Design review of an antibody Fv against spliceosomal protein DIB1

Target, DIB1 from Saccharomycetales: MGSVFLPHLRTGWHVDQAILSEDDRLVIVRFGREEEKDCMIIDEVLFQISEKIKNFAVIYLCNIDRVPDFNTMYELDNPGEPFTIMFFYRNKHMMCDFGTGNNNKLNFMISDKQELIDIIETIYRGAKKGKGLVISPTDYSTVRKLR

Starting Fv: VH: EVKLHQSGAELVNPGASVKISCKAPGYIIRLYAMEWVKQRPGHGLEWIGEIKAGKGKLNYNEKFKDKATFTADTSSNTAYMQLSSLTSDDSAVYYCAKGAVLYWGQGTTVTVSS VL: DIELTQSPSSMYASLGERVTITCKASQDIGKYLNWFQQKPGKSPKTLIYHASILKDGVPSRFSGSGSGQDYSLIISSLEFEDMGIYYCLQYYGKPWTFGGGTKLELK

The two are predicted to dock like this:
Amino acid sequence: MGSVFLPHLRTGWHVDQAILSEDDRLVIVRFGREEEKDCMIIDEVLFQISEKIKNFAVIYLCNIDRVPDFNTMYELDNPGEPFTIMFFYRNKHMMCDFGTGNNNKLNFMISDKQELIDIIETIYRGAKKGKGLVISPTDYSTVRKLR
Amino acid sequence: EVKLHQSGAELVNPGASVKISCKAPGYIIRLYAMEWVKQRPGHGLEWIGEIKAGKGKLNYNEKFKDKATFTADTSSNTAYMQLSSLTSDDSAVYYCAKGAVLYWGQGTTVTVSS
Amino acid sequence: DIELTQSPSSMYASLGERVTITCKASQDIGKYLNWFQQKPGKSPKTLIYHASILKDGVPSRFSGSGSGQDYSLIISSLEFEDMGIYYCLQYYGKPWTFGGGTKLELK
Repeated sequence: MGSVFLPHLRTGWHVDQAILSEDDRLVIVRFGREEEKDCMIIDEVLFQISEKIKNFAVIYLCNIDRVPDFNTMYELDNPGEPFTIMFFYRNKHMMCDFGTGNNNKLNFMISDKQELIDIIETIYRGAKKGKGLVISPTDYSTVRKLR
Repeated sequence: EVKLHQSGAELVNPGASVKISCKAPGYIIRLYAMEWVKQRPGHGLEWIGEIKAGKGKLNYNEKFKDKATFTADTSSNTAYMQLSSLTSDDSAVYYCAKGAVLYWGQGTTVTVSS
Repeated sequence: DIELTQSPSSMYASLGERVTITCKASQDIGKYLNWFQQKPGKSPKTLIYHASILKDGVPSRFSGSGSGQDYSLIISSLEFEDMGIYYCLQYYGKPWTFGGGTKLELK
């Protein structure tokens, strides 16, 4: 039910405003199609952690068919890619080295809540120190690499 | 409503260069791609390419890669396209566009005199 | 390059008439198709995006449909202000390409 309860950004303008509106929290955007199974699963994980991370992060959902503004920018909707989760701090796209070869996005399944929280905390702490790239606390180099 | 504002019309000599600006007030250029489009009578609309200022990436239509150069100034939220070695074939209206071409600029007419 | 073939290239229609303009892609483009209207001396205006989604502020008499290679723009009841040139664009594959346009004129 996470896809129902998490806030949806309905236009490119709303995405921009969400990223602009947070001075001191990480803005997390899940790009995807909420009707797809993998999106439903990750949205439930995101929803279940949302209260635990609320002091340093906020989570938004964005449908890539209704809001195509970022599809080419972030290379969304690749074959075999279930979704894309991206992180923003003070109007900057935050990168994370997951060991997958793609530092721009989290595009693989994480079903363990604490594992996802640890990633988000690592990104947040790096962003607070002025870093644009952090190293994931867990190595995902064995996950199938996507473009 | 989103409003893209382009620089004004240009009358230029053959062989010269021209630089067109495109500004999207209220948007963060670092977060989206900016597209450039050419329109000539009888030739329709042609995609020139795009700049992803936040990623430092440029994609040019092969047809224009020796003609157009994209730059951006993220501090002023302004994208630029420079056209070089101008000929009469470069006389056209040039547009910037944003958001998977959901929003268009007003167009910049470039006229290359003979 | 992905080619878009628009049909017809021009047409005359009467007020109140149902108008259909088609755009055929040389391959499946996954509904990554937009429709634009352009009036003389003006920039294009987006009507429909992602094949069927009506852009805010566009009259409900406009609709889009299609999938795969075959797409249509429909004006359910033509009005005087609908005269102009209509273009499709695919943004599935680079280079992005436009249809050749459809000029719509009042009978």

The site spans helical target residues from Gly12 to Leu20 and Pro68 to Phe70, the loop from Thr72 to Pro79, and neighbours including Asp65, Arg66 and Asn91. Binder residues are marked HC or LC for heavy or light chain and numbered sequentially along each; unmarked residues are the target's. All structures and binding outcomes here are computed, and none has been measured. Each design is compared with the reference, the best so far, initially the starting Fv.

For the design with HC I28L, LC Y49L and LC I53V, predicted affinity falls sharply. In the reference, HC Ile28 rests against Leu20 and Asn91, LC Ile53 meets Arg66, and LC Tyr49 covers Arg66 and Pro68 while hydrogen-bonding to the Arg66 backbone. Leucine cannot make that bond, but without a reliable model of the complex the cause stays open.

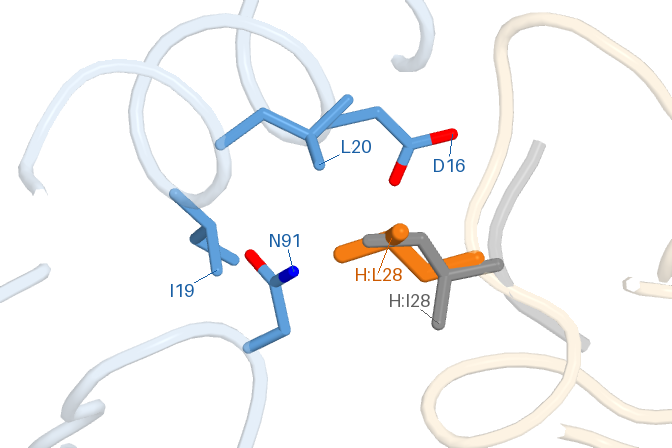
HC I28L near Leu20 and Asn91, with the old side chain gray, the new one orange and target residues blue. Each close-up shows one of several predicted models, with close polar atoms joined by dashes; a bond that most other predictions lack is treated as absent in the text.

HC I28V alone registers as about level in predicted affinity and is not kept. The shorter valine still touches Leu20 but gives up Asn91, suggesting that the latter contact is dispensable.

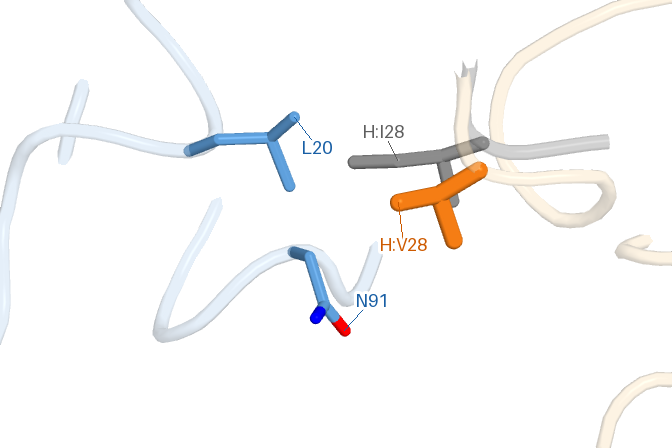
HC I28V beside Leu20 and Asn91.

Compared with the reference, the binder carrying HC Y32I and LC Y49R shows a large predicted loss of affinity. HC Tyr32 only grazes Phe70 and Met73, whereas LC Tyr49 is closely engaged. Arginine there may be repelled by Arg66, though the design cannot be placed reliably enough to tell.

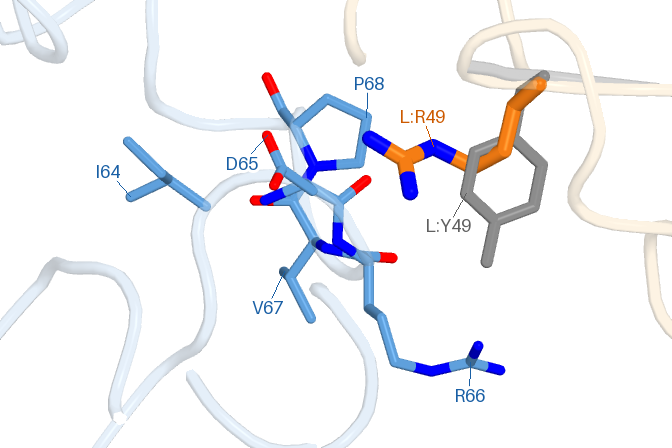
LC Y49R laid onto the reference pose, near Asp65, Arg66 and Pro68.

When HC A100I, HC L102R and LC Y32M are applied, binding is expected to weaken greatly. HC Ala100 and HC Leu102 originally sit against Pro68, where added bulk or charge may fit poorly, and methionine lacks the hydroxyl of LC Tyr32, which bonds to Asp77. No dependable structure emerges to separate these possibilities.

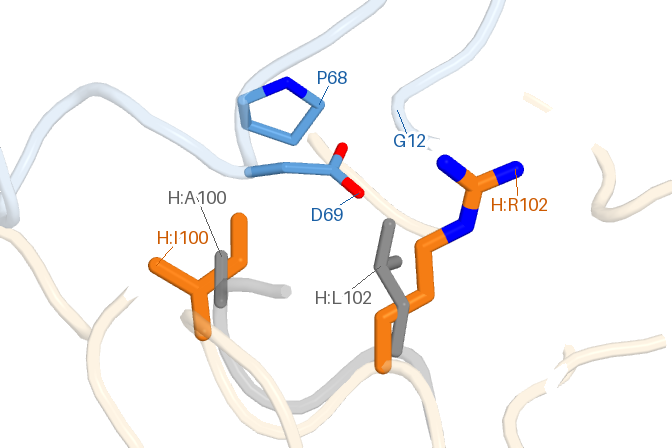
HC L102R and HC A100I laid onto the reference pose, near Gly12, Pro68 and Asp69.

Built into the reference, HC Y27N and LC Y32M loosen predicted binding severely. They remove the HC Tyr27 ring that lies against Trp13 and Asp16 and, again, the partner of Asp77. Either could matter, and the new contacts are uncertain.

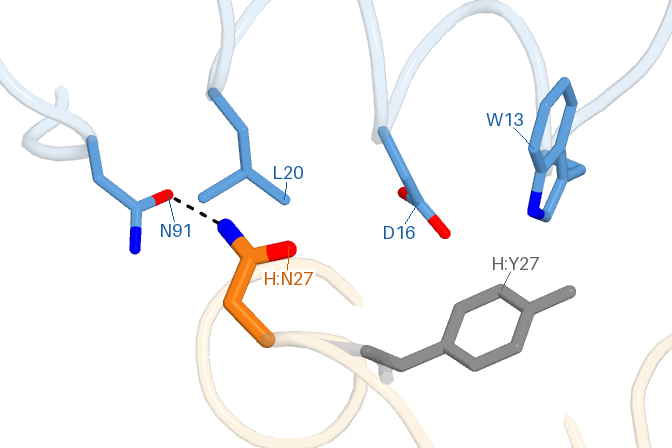
HC Y27N with Trp13, Asp16, Leu20 and Asn91.

Introducing HC Y27L, HC L31F and HC G54F greatly decreases computed affinity. The ring against Trp13 is removed again, while larger side chains replace HC Leu31, beside Ile19 and Phe88, and HC Gly54, which skims Met73. Lost packing and crowding are both plausible, but the model settles on no trustworthy arrangement.

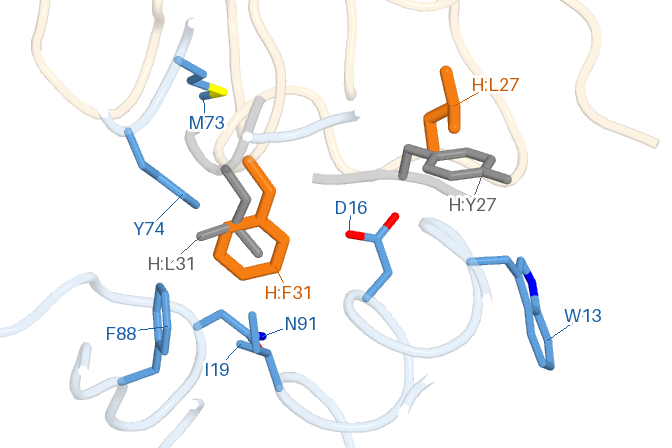
HC L31F and HC Y27L with Trp13, Asp16, Ile19 and Phe88.

For the design with HC K52L and LC H50Y, predicted affinity drops steeply. HC Lys52 bonds to the Thr72 backbone and lies along Met73, while LC His50 bonds to Asp65. Disturbing these polar contacts may explain the drop, although the resulting binding geometry is unresolved.

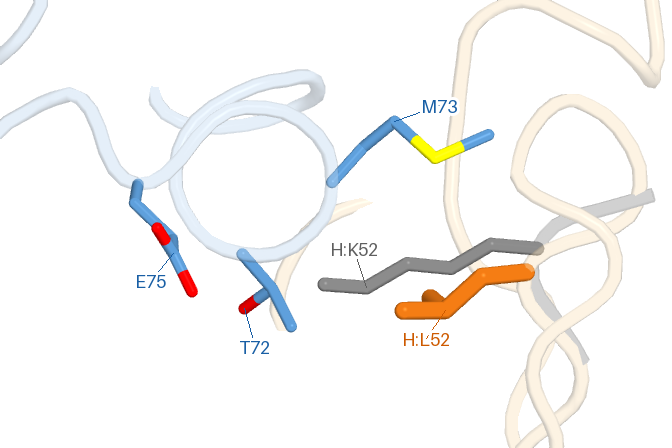
HC K52L beside Thr72, Met73 and Glu75.

HC Y27N, HC L31I and LC Y49E together register far lower predicted affinity. The tyrosines facing Trp13 and Pro68 both go, the side chain beside Ile19 changes its branching, and a negative charge enters near an acidic stretch of the target. With no credible complex, no single replacement can be blamed.

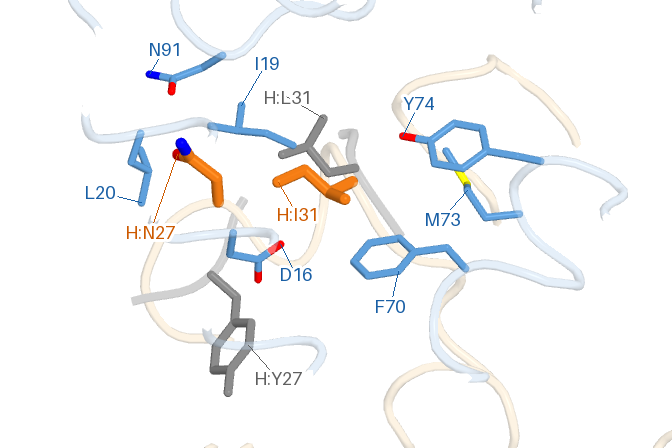
HC L31I and HC Y27N laid onto the reference pose, near Asp16, Ile19 and Leu20.

Against the reference, the binder carrying HC L31F and LC K94R shows little change in predicted affinity. HC Phe31 retains Ile19 but loses the leucine's Phe88 contact and backbone bond to Tyr74. LC Arg94 only brushes Thr72, to which the lysine bonds, and the salt bridge from HC Lys57 to Glu75 disappears. The contacts do not explain why these losses cost so little. The starting Fv remains the reference.

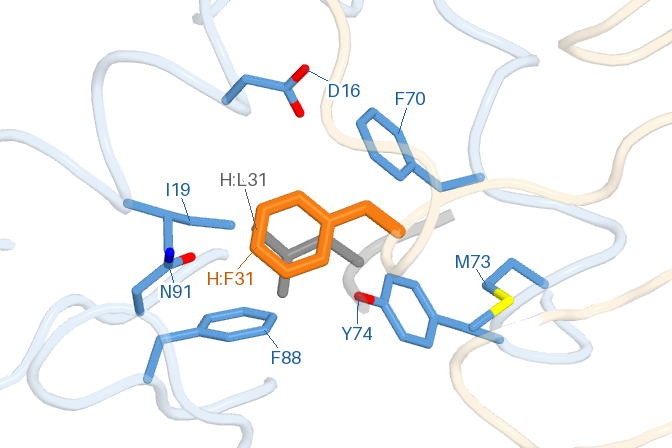
HC L31F among Ile19, Tyr74 and Phe88.

When HC Y32H is applied, binding is expected to strengthen greatly. Where tyrosine scarcely engages Phe70 and Met73, histidine hydrogen-bonds to Asp16 and nestles against both Asp16 and Phe70. The backbones of HC Gly26 and HC Ile28 gain bonds to Gln17 and Asp16 respectively, though HC Tyr27 leaves Asp16 and HC Leu31 leaves Ile19. In this setting, the smaller polar ring seems to seat the first heavy-chain loop better against the helix. This design becomes the reference.

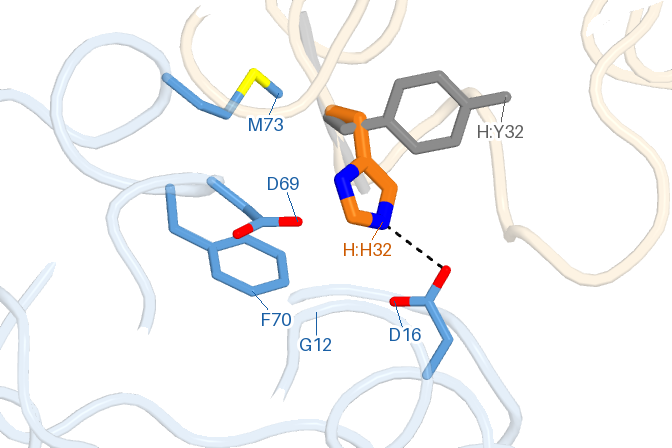
HC Y32H with Asp16, Phe70 and Met73.

Added to that reference, HC L31F, HC A100G and LC G30R tighten predicted binding. HC Phe31 trades Phe88 and the Tyr74 backbone bond for a broad patch formed by Asp16, Ile19, Leu20 and Asn91. LC Arg30, replacing a glycine with no steady contact, forms a salt bridge with Asp77 and bonds to its backbone, despite approaching the like-charged Arg33. HC Gly100 largely releases Pro68, and contacts with Trp13 and Gln17 lapse. The new packing and charge pairing may outweigh these losses, but the credit cannot be divided. All three replacements carry forward.

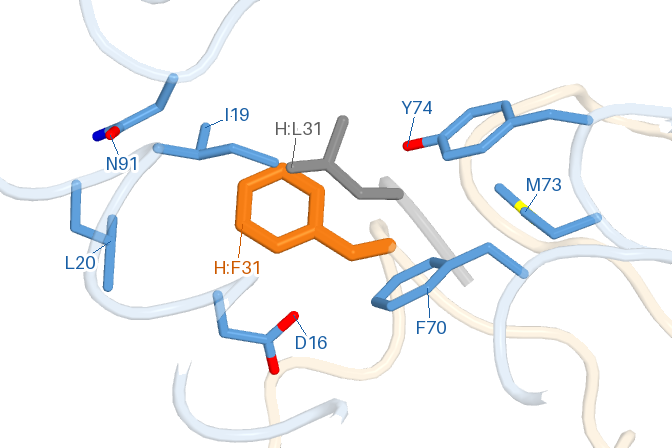
HC L31F among Asp16, Ile19, Leu20 and Asn91.

Introducing HC K55L and HC G99S increases computed affinity. HC Leu55 keeps the lysine's contacts with Met73 and Tyr74 and adds His93, a surface that plausibly suits an uncharged side chain. HC Ser99 bonds to the backbone of Asp69, a residue the glycine hardly reaches. The HC Gly100 backbone also bonds to Thr72, HC Ala33 meets Met73, and HC Tyr27 meets Gly12. LC Arg30 loses both its Asp77 bonds and its closeness to Arg33, so that salt bridge appears inessential. Both replacements enter the reference, their separate effects unknown.

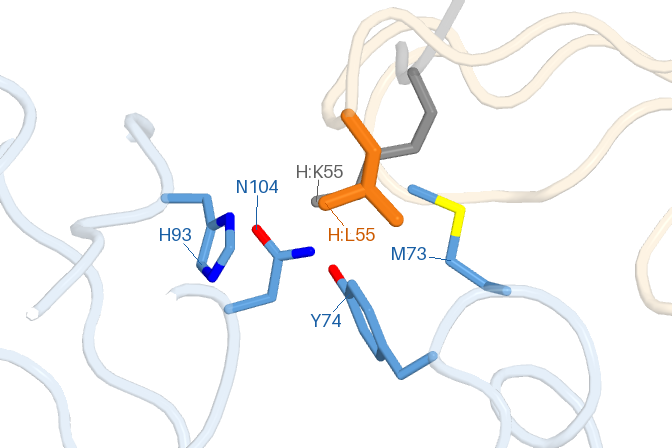
HC K55L beside Met73, Tyr74 and His93.

For the design with HC L55M, HC S99V and LC I53F, predicted affinity stays about level. HC Met55 extends to Asn104 and LC Phe53 adds Arg66 to its Asp65 contact, but HC Val99 lacks the hydroxyl to bond with Asp69, and HC Gly100 loses its Thr72 bond. Gains and losses may cancel, and the reference stands.

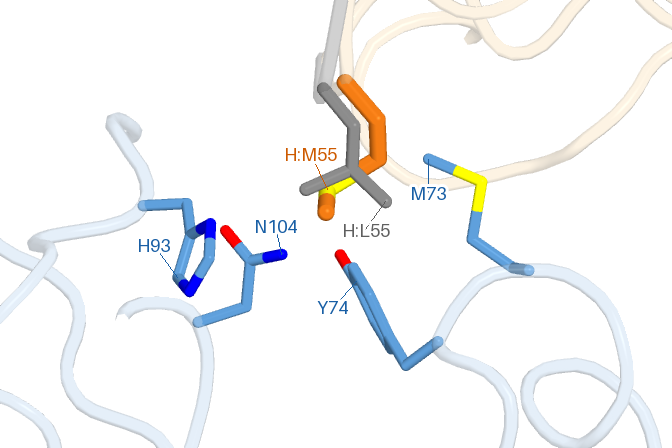
HC L55M beside Met73, Tyr74, His93 and Asn104.

HC R30N, HC F31W and LC Y49F register as roughly flat in predicted affinity and are not kept. HC Trp31 holds the phenylalanine's patch and adds Phe88. HC Asn30 gives up the arginine's bond to the Asn91 backbone, while LC Phe49 stays on Pro68 without the tyrosine's bond, which in this reference goes to the Asp65 backbone. The ring at LC 49 may therefore matter more than its hydroxyl.

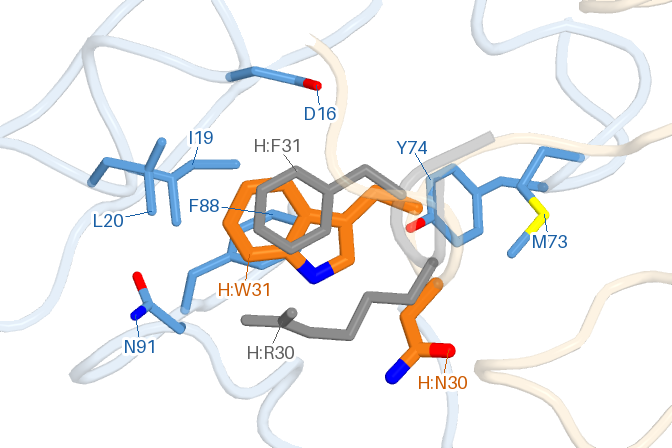
HC F31W and HC R30N with Ile19, Leu20, Phe88 and Asn91.

Relative to the reference, the binder carrying HC R30A, HC F31R and HC H32Y shows essentially unchanged predicted affinity and is not adopted. HC Ala30 loses the Asn91 bond, but HC Arg31 bonds to Asn91, forms a salt bridge with Asp16 and lies along Ile19 and Phe70. HC Tyr32 now bonds to Asp16, as histidine does, and to the Gly12 backbone, while HC Lys98 loses a salt bridge with Asp69. Engaging Asp16 thus seems more important than histidine itself, since tyrosine manages it with different neighbours.

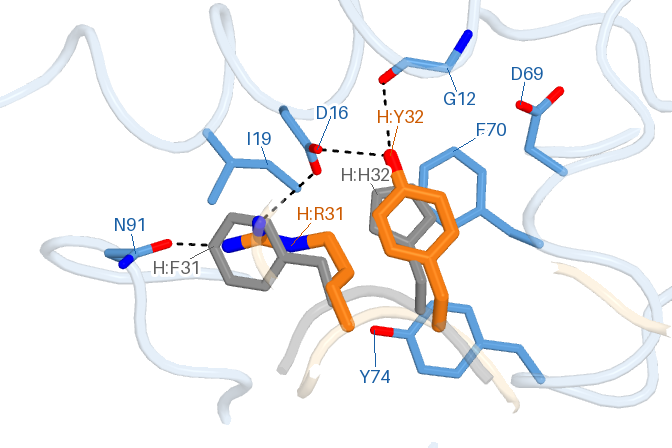
HC F31R and HC H32Y with Gly12, Asp16, Phe70 and Asn91.

The best design overall carries HC L31F, Y32H, K55L, G99S and A100G with LC G30R. Its interface is modelled with confidence, and its predicted binding is far better than that of the starting Fv.

Final Fv: VH: EVKLHQSGAELVNPGASVKISCKAPGYIIRFHAMEWVKQRPGHGLEWIGEIKAGLGKLNYNEKFKDKATFTADTSSNTAYMQLSSLTSDDSAVYYCAKSGVLYWGQGTTVTVSS VL: DIELTQSPSSMYASLGERVTITCKASQDIRKYLNWFQQKPGKSPKTLIYHASILKDGVPSRFSGSGSGQDYSLIISSLEFEDMGIYYCLQYYGKPWTFGGGTKLELK

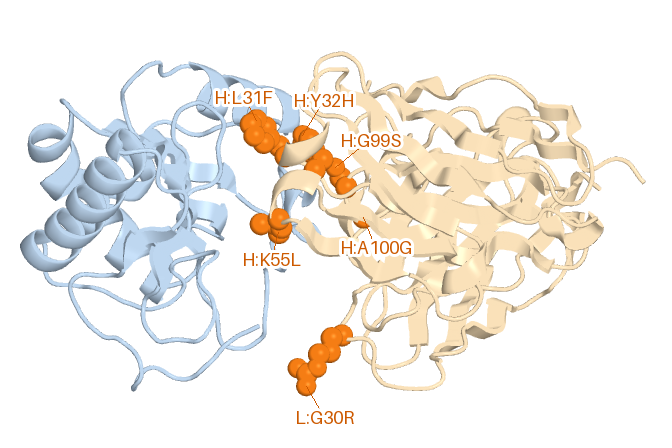
The whole final complex, with the target pale blue, the binder pale orange and side chains that differ from the start as orange spheres.

The predictions favor a binder whose first heavy-chain loop sits closely on the helix around Asp16. The clearest evidence is for a ring at HC 32 that bonds to Asp16 and touches Phe70, histidine being the only replacement to bring a gain alone. Combined replacements support a large side chain at HC 31 against Ile19, a hydrophobic one at HC 55 over Met73, Tyr74 and His93, and serine and glycine at HC 99 and 100 for bonds to Asp69 and Thr72. LC Arg30 ends up against Pro79, with uncertain benefit.

The predictions also favor keeping aromatic rings at HC 27 against Trp13 and LC 49 against Pro68, along with HC Lys52 for Thr72 and Glu75 and LC Tyr32 for Asp77. They argue against stripping these features or putting bulk and charge at HC 100 and 102 beside Pro68, though each of these cautions rests on designs with several replacements at once.